User: The target is the bacterial mRNA interferase RelE/StbE: MPFEILYHPDVKLYDLQNIDKKTREKIKNVIEKRLRVAPQHYGKPLRKTLKGYWKLRVGDYRVVFKISGDEIWILGIIHRKDVY

The starting nanobody, numbered sequentially, is: EVQLQASGGGLVQAGGSLRLSCAASRSISSNSRMGWYRQAPGKQRELVASILPGGITLYPDSVKGRFAISRDNAENTVYLQMNSLKPEDTAVYYCNTNTNRGEAFWGQGTQVTVSS

Modelled complex:
Amino acid sequence: MPFEILYHPDVKLYDLQNIDKKTREKIKNVIEKRLRVAPQHYGKPLRKTLKGYWKLRVGDYRVVFKISGDEIWILGIIHRKDVY
Amino acid sequence: EVQLQASGGGLVQAGGSLRLSCAASRSISSNSRMGWYRQAPGKQRELVASILPGGITLYPDSVKGRFAISRDNAENTVYLQMNSLKPEDTAVYYCNTNTNRGEAFWGQGTQVTVSS
Repeated sequence: MPFEILYHPDVKLYDLQNIDKKTREKIKNVIEKRLRVAPQHYGKPLRKTLKGYWKLRVGDYRVVFKISGDEIWILGIIHRKDVY
Repeated sequence: EVQLQASGGGLVQAGGSLRLSCAASRSISSNSRMGWYRQAPGKQRELVASILPGGITLYPDSVKGRFAISRDNAENTVYLQMNSLKPEDTAVYYCNTNTNRGEAFWGQGTQVTVSS
């Protein structure tokens, strides 16, 4: 069964608004193609000490997500230059 | 209902530092995004720092390297350390939290004034 992809409201309200339309479509397509089927195969753990959080790189962007049962929550879409 | 209480503002000379605190009335989900925003008179509220689930921090270029957001889940508190302050940082600073279910909570503002 594929996972259900759910987006945190701030991803839609803030993160995606700072990304051009063409790149937004690319990122959304990669999320839907890869994470719905095999999130743990394409993602990497975000940090050793932060269990349950994952990252996926799409070009210059990092997609932060959490796997919860049959759901995947997209919690951030961030340009790598903006990550401290 | 979550109530947020922001504090730590004040008057400071350019080049100085302030630490803002934002205390929540109850535990905030680890899935929530938390942030600090500021609003100068006659301007729109703008993001100055955000901390995502998992601890990733975000800053606009105007404050990058000078401001640091941190989160203490045990104390239900978010901090904003502001260093190398400039007169253009003068604004009312607001903290917020936004849950993954779309519930947004905002604190009262705290005034930060930076004099030259």

Model: All structures and binding effects here are computed rather than measured, so they may be mistaken.

User: What does N98S in the binder's CDR3 do?

Model: Asn98 touches and hydrogen-bonds to the target's His8 and Asp10. The replacement brings a large predicted gain and becomes the working design. Ser98 touches only His8, while the binder's Tyr37 and Pro60 reach target Asp10 and Tyr14. A smaller side chain may let the framework settle closer.

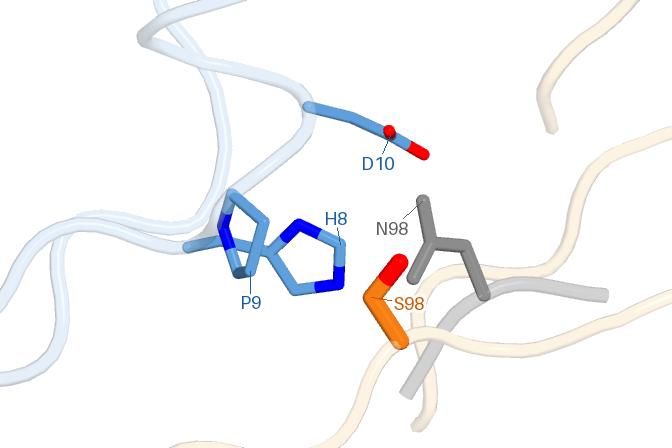
N98S beside target His8, Pro9 and Asp10, with the old side chain gray, the new one orange and target residues blue. The close-ups each come from a single predicted structure, whose polar contacts are dashed; a bond that most other predictions lack is treated as absent in the text.

User: And N100Y, in the same loop?

Model: Asn100 rests against target Trp73. This variant is more likely to bind, by the model, and is carried forward. Tyr100 spreads across target Lys66, Ser68, Trp73 and Leu75 and hydrogen-bonds to Ser68. Its ring and hydroxyl probably suit this partly greasy, partly polar strand surface.

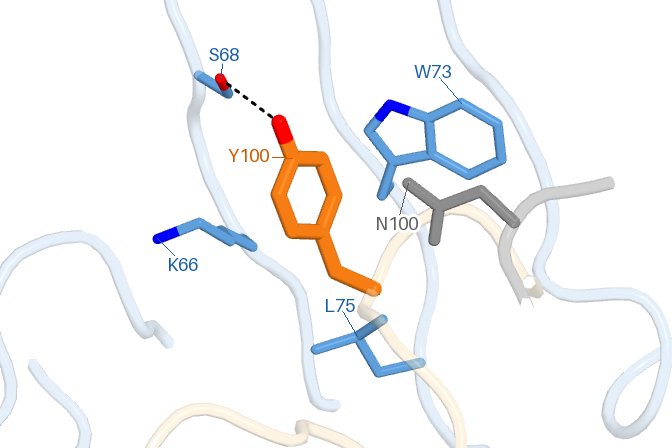
N100Y with target Lys66, Ser68, Trp73 and Leu75, the old binder laid onto the new pose.

User: What about T57W in CDR2?

Model: Thr57 only grazes the target's Ile78, Asp82 and Tyr84. The result is a large predicted loss. Trp57 lies against Tyr84, and the contacts don't explain the drop.

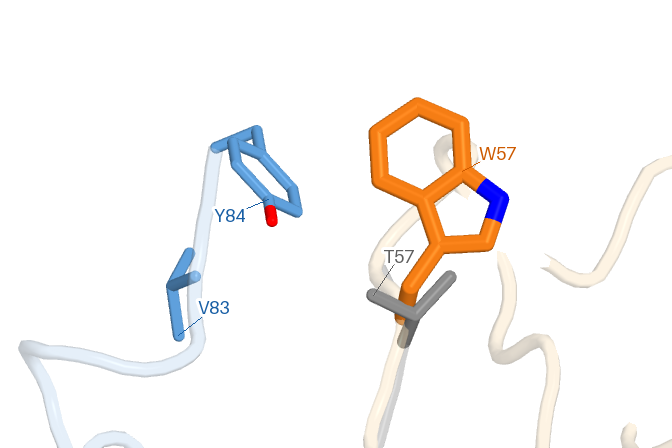
T57W near target Val83 and Tyr84.

User: Suppose CDR2 takes L58Y and Y59T together?

Model: Leu58 touches target Ile78, and Tyr59 touches target Tyr84. The model makes this pair less likely to bind. Both contacts persist, and Tyr58 adds Asp82 and a hydrogen bond to Asn18 on the target. However, binder Ile56 leaves Ile78, and binder Ser32 leaves target Tyr53 and Leu75. Those losses may outweigh the additions, though neither replacement is isolated.

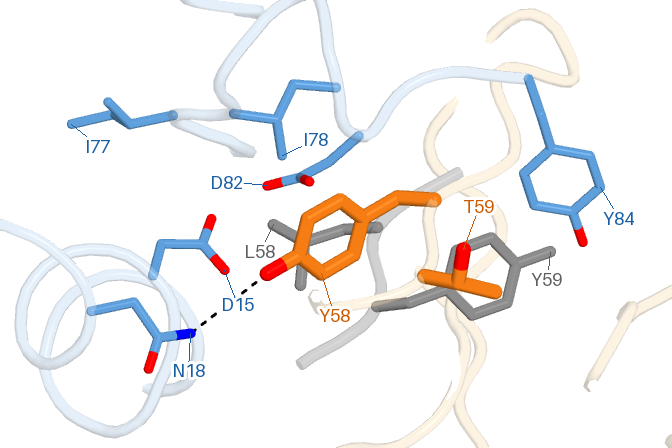
L58Y and Y59T with target Asn18, Ile78, Asp82 and Tyr84.

User: How do R101G and G102M fare in CDR3?

Model: Arg101 forms a salt bridge with target Glu71 and leans on Trp73, while Gly102 skims target His8 and Pro9. Together they give a predicted loss. Neither new residue holds a steady contact. The missing arginine could matter, but so could the glycine's lost flexibility.

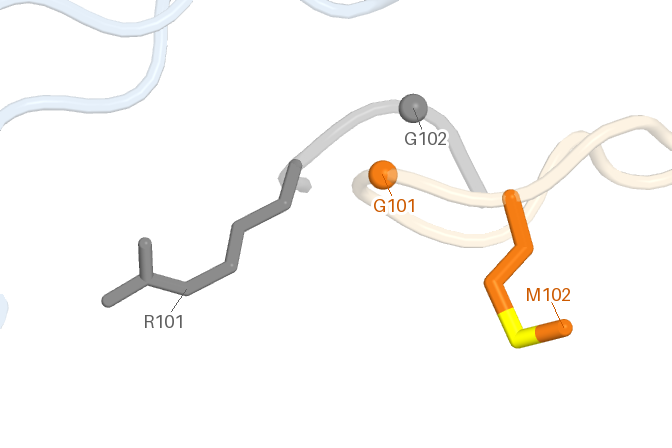
R101G and G102M, the old binder laid onto the new pose, with no target residue close enough to draw.

User: What if L58F is combined with S98R?

Model: Leu58 sits against target Ile78, and Ser98 hydrogen-bonds to target His8 in the working design. This variant is much less likely to bind, by the model. Phe58 touches target Ile78 and Asp82, and Arg98 forms a salt bridge with Asp10. But binder Ser32 and Ile56 lose contacts, and binder Asp61 nears the like-charged target Asp82. The added bulk may unsettle the fit.

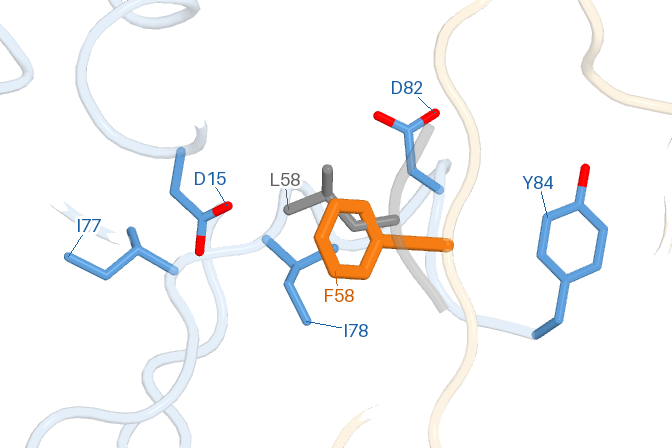
L58F with target Asp15, Ile78 and Asp82.

User: And L58F alone?

Model: The same leucine on target Ile78 is replaced, for a predicted loss, smaller than the pair's. Phe58 touches target Asp15 and Ile78, but binder Ile56 again loses Ile78, perhaps crowded out by the ring. The comparison suggests that Arg98 deepens the pair's loss.

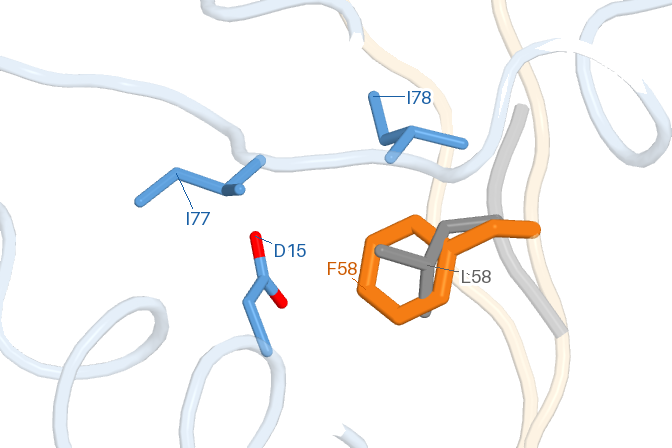
L58F with target Asp15, Ile77 and Ile78.

User: What happens with R33L in CDR1?

Model: Arg33 forms salt bridges with the target's Asp10 and Asp15 and hydrogen-bonds to its Leu75 backbone. A large predicted loss follows. Leu33 touches only target His8, and the binder shifts. Leucine offers neither charge nor a side-chain hydrogen bond, which this acidic site appears to need.

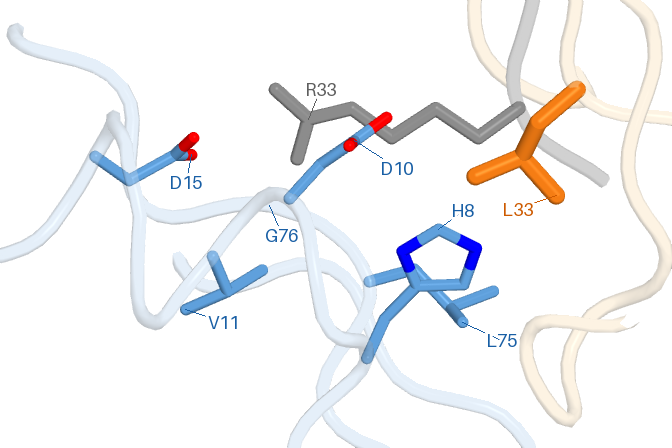
R33L with target His8, Asp10, Asp15 and Leu75.

User: How about L52R in CDR2?

Model: Leu52 makes light contact with target Val64, Leu75 and Gly76. By the model, binding becomes far less likely. The pose shifts as Arg52 reaches target His8, Asp10, Asp15 and the Leu75 backbone, while binder Arg33 loses its bridge to Asp15. The arginines seem to compete for the same site.

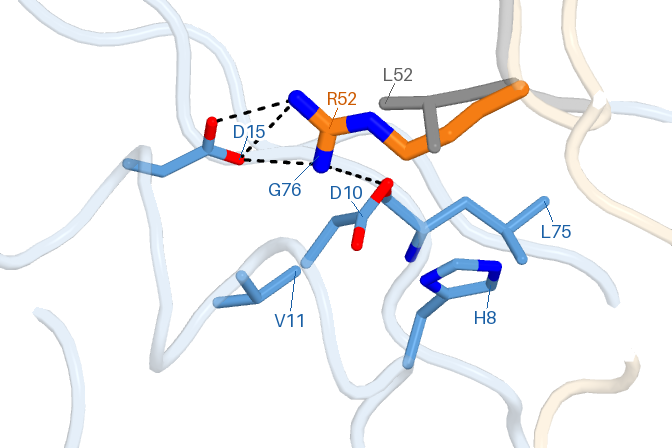
L52R with target His8, Asp10, Asp15 and Leu75, the old binder laid onto the new pose.

User: What do P53I and L58I do together in that loop?

Model: The binder's Pro53 rests on the target's Tyr53, and Leu58 on its Ile78. The pair yields a predicted gain and joins the working design. Ile53 adds target Leu50, Ile58 keeps Ile78, and binder Tyr37 touches target Asp10. Better hydrophobic packing is plausible, but the credit can't be divided between them.

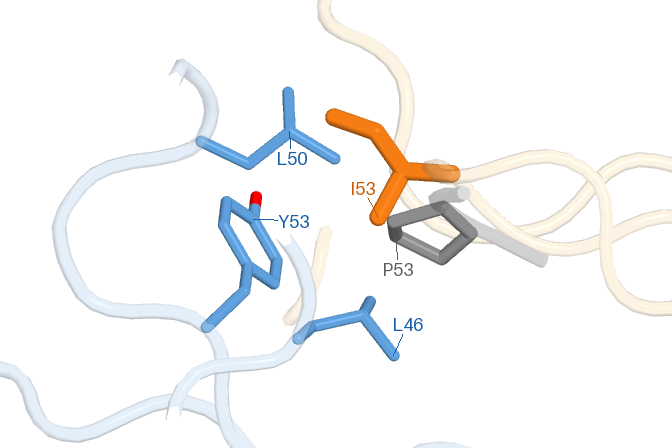
P53I with target Leu46, Leu50 and Tyr53.

User: What about T99K in CDR3?

Model: Thr99 just brushes target His8. With lysine, the design is less likely to bind, by the model. Lys99 is equally marginal against His8, so the contacts offer no explanation.

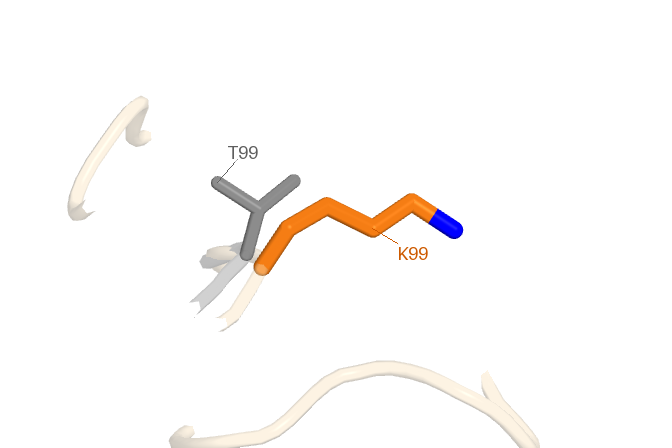
T99K, with no target residue close enough to draw.

User: And G102P, further along?

Model: Gly102 lies at the fringe of target His8 and Pro9. This is a predicted loss. Pro102 makes no lasting contact, and binder Tyr100 loses target Ser68 and Leu75. A stiffer backbone may pull the tyrosine out of place.

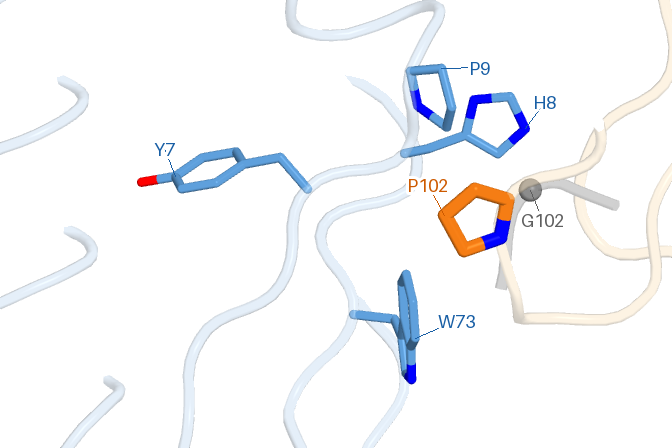
G102P near target Tyr7, His8, Pro9 and Trp73.

User: Suppose S32A in CDR1 accompanies T99K?

Model: Ser32 hydrogen-bonds to target Tyr53 and touches Leu75, while Thr99 grazes target His8. The model rates the variant less likely to bind. Ala32 keeps Leu75 but lacks the hydroxyl for Tyr53, and Lys99 has no steady partner. Since T99K also loses alone, the hydrogen bond's worth remains uncertain.

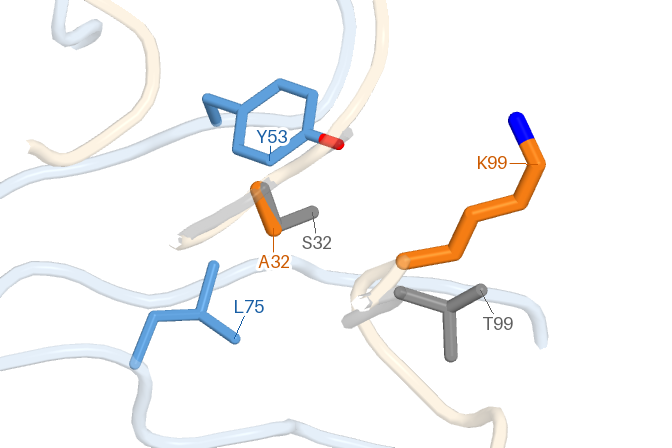
S32A and T99K with target Tyr53 and Leu75.

User: How does S98R with T99L turn out?

Model: Ser98 hydrogen-bonds to target His8, which Thr99 lightly touches. The predicted loss is large. Arg98 engages target His8, Pro9 and Asp10, Leu99 finds no stable contact, and binder Tyr100 loses target Lys66 and Ser68. Bulk at 98 may displace the loop, although Leu99 could contribute.

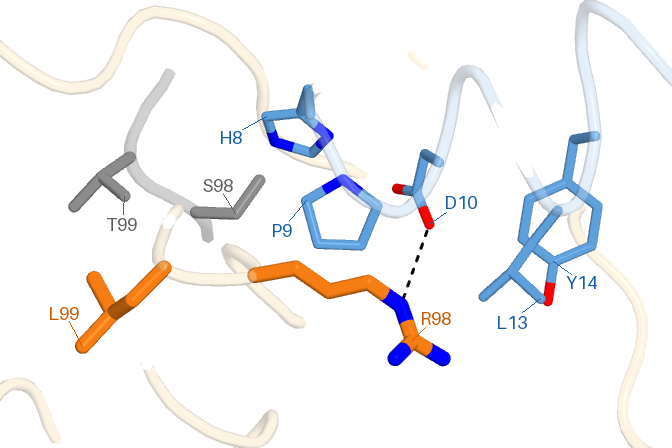
S98R and T99L with target His8, Pro9 and Asp10, the old binder laid onto the new pose.

User: What does R33K do?

Model: Arg33 links the target's Asp10, Asp15 and Leu75 backbone. Lysine gives a predicted loss, milder than leucine's. Lys33 keeps Asp10 and the backbone bond and touches target His8, but misses Asp15. Charge probably helps, with arginine's broad head better able to span both aspartates.

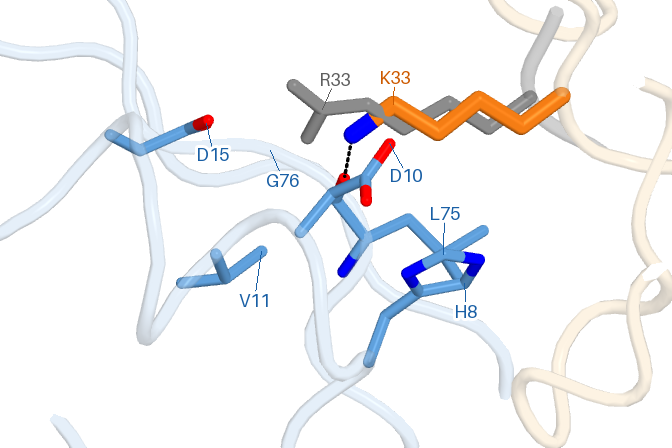
R33K with target Asp10, Asp15 and Leu75.

User: And I58V in CDR2?

Model: Ile58 nestles against target Ile78. Binding is less likely with valine, by the model. Val58 still reaches Ile78, but binder Tyr37 loses target Asp10. The shorter side chain may fill the space less well.

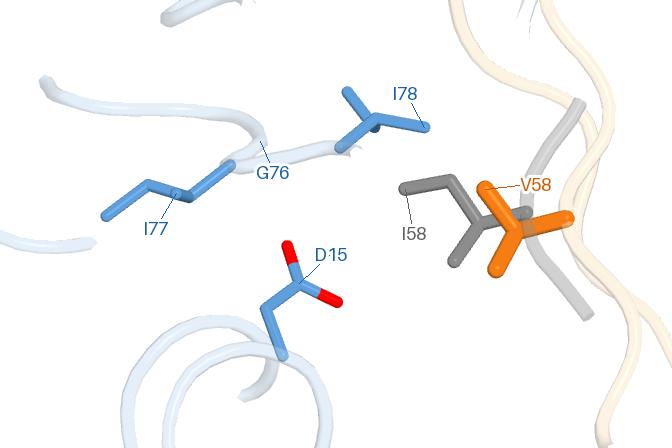
I58V with target Asp15, Ile77 and Ile78.

User: What about I58M?

Model: Ile58's partner is again target Ile78, and the outcome is a predicted loss. Met58 retains that contact, while binder Tyr37 loses target Asp10 and binder Tyr100 loses target Leu75. Flexible methionine may seat the binder less firmly than isoleucine.

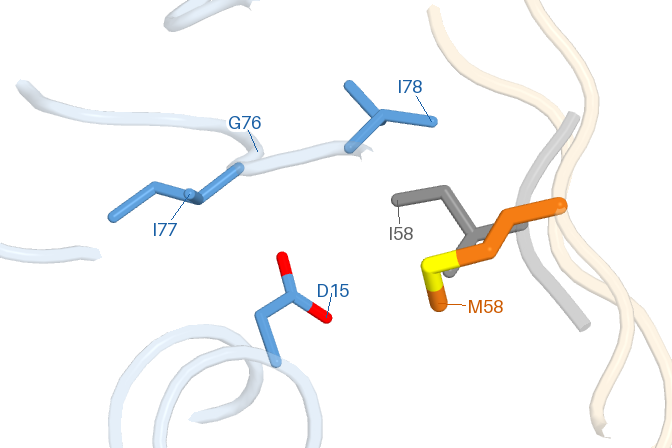
I58M with target Asp15, Ile77 and Ile78.

User: Which design is best overall, and what does this target want?

Model: The best carries P53I, L58I, N98S and N100Y, a large predicted gain over the start, with a confidently modelled interface: EVQLQASGGGLVQAGGSLRLSCAASRSISSNSRMGWYRQAPGKQRELVASILIGGITIYPDSVKGRFAISRDNAENTVYLQMNSLKPEDTAVYYCNTSTYRGEAFWGQGTQVTVSS

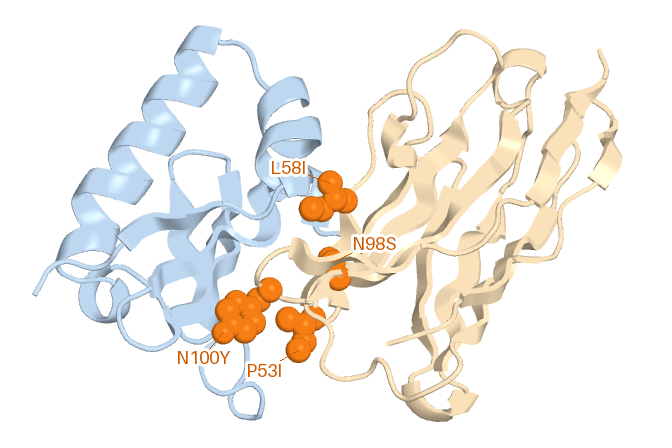
The final complex, target pale blue and binder pale orange, with side chains that differ from the start as orange spheres.

The predictions favor arginine at binder position 33, spanning the target's Asp10, Asp15 and Leu75 backbone. They favor small, polar serine at 98 beside target His8, and tyrosine at 100 across target Lys66, Ser68, Trp73 and Leu75.

In CDR2 they favor aliphatic side chains: Leu52 against target Val64, Ile53 against target Leu50 and Tyr53, and Ile56 and Ile58 around target Ile78. The isoleucines at 53 and 58 are supported as a pair, and at 58 isoleucine outdoes valine and methionine. Binder Ser32, Tyr37 and Lys64 add polar links to target Tyr53, Asp10 and Asp82 respectively, though none is changed alone.

The predictions argue against replacing Arg33, adding a rival arginine at 52, or placing tryptophan at 57, an aromatic ring at 58, arginine at 98, lysine at 99 or proline at 102. A new salt bridge or hydrogen bond is not expected to help when it costs the contacts around it.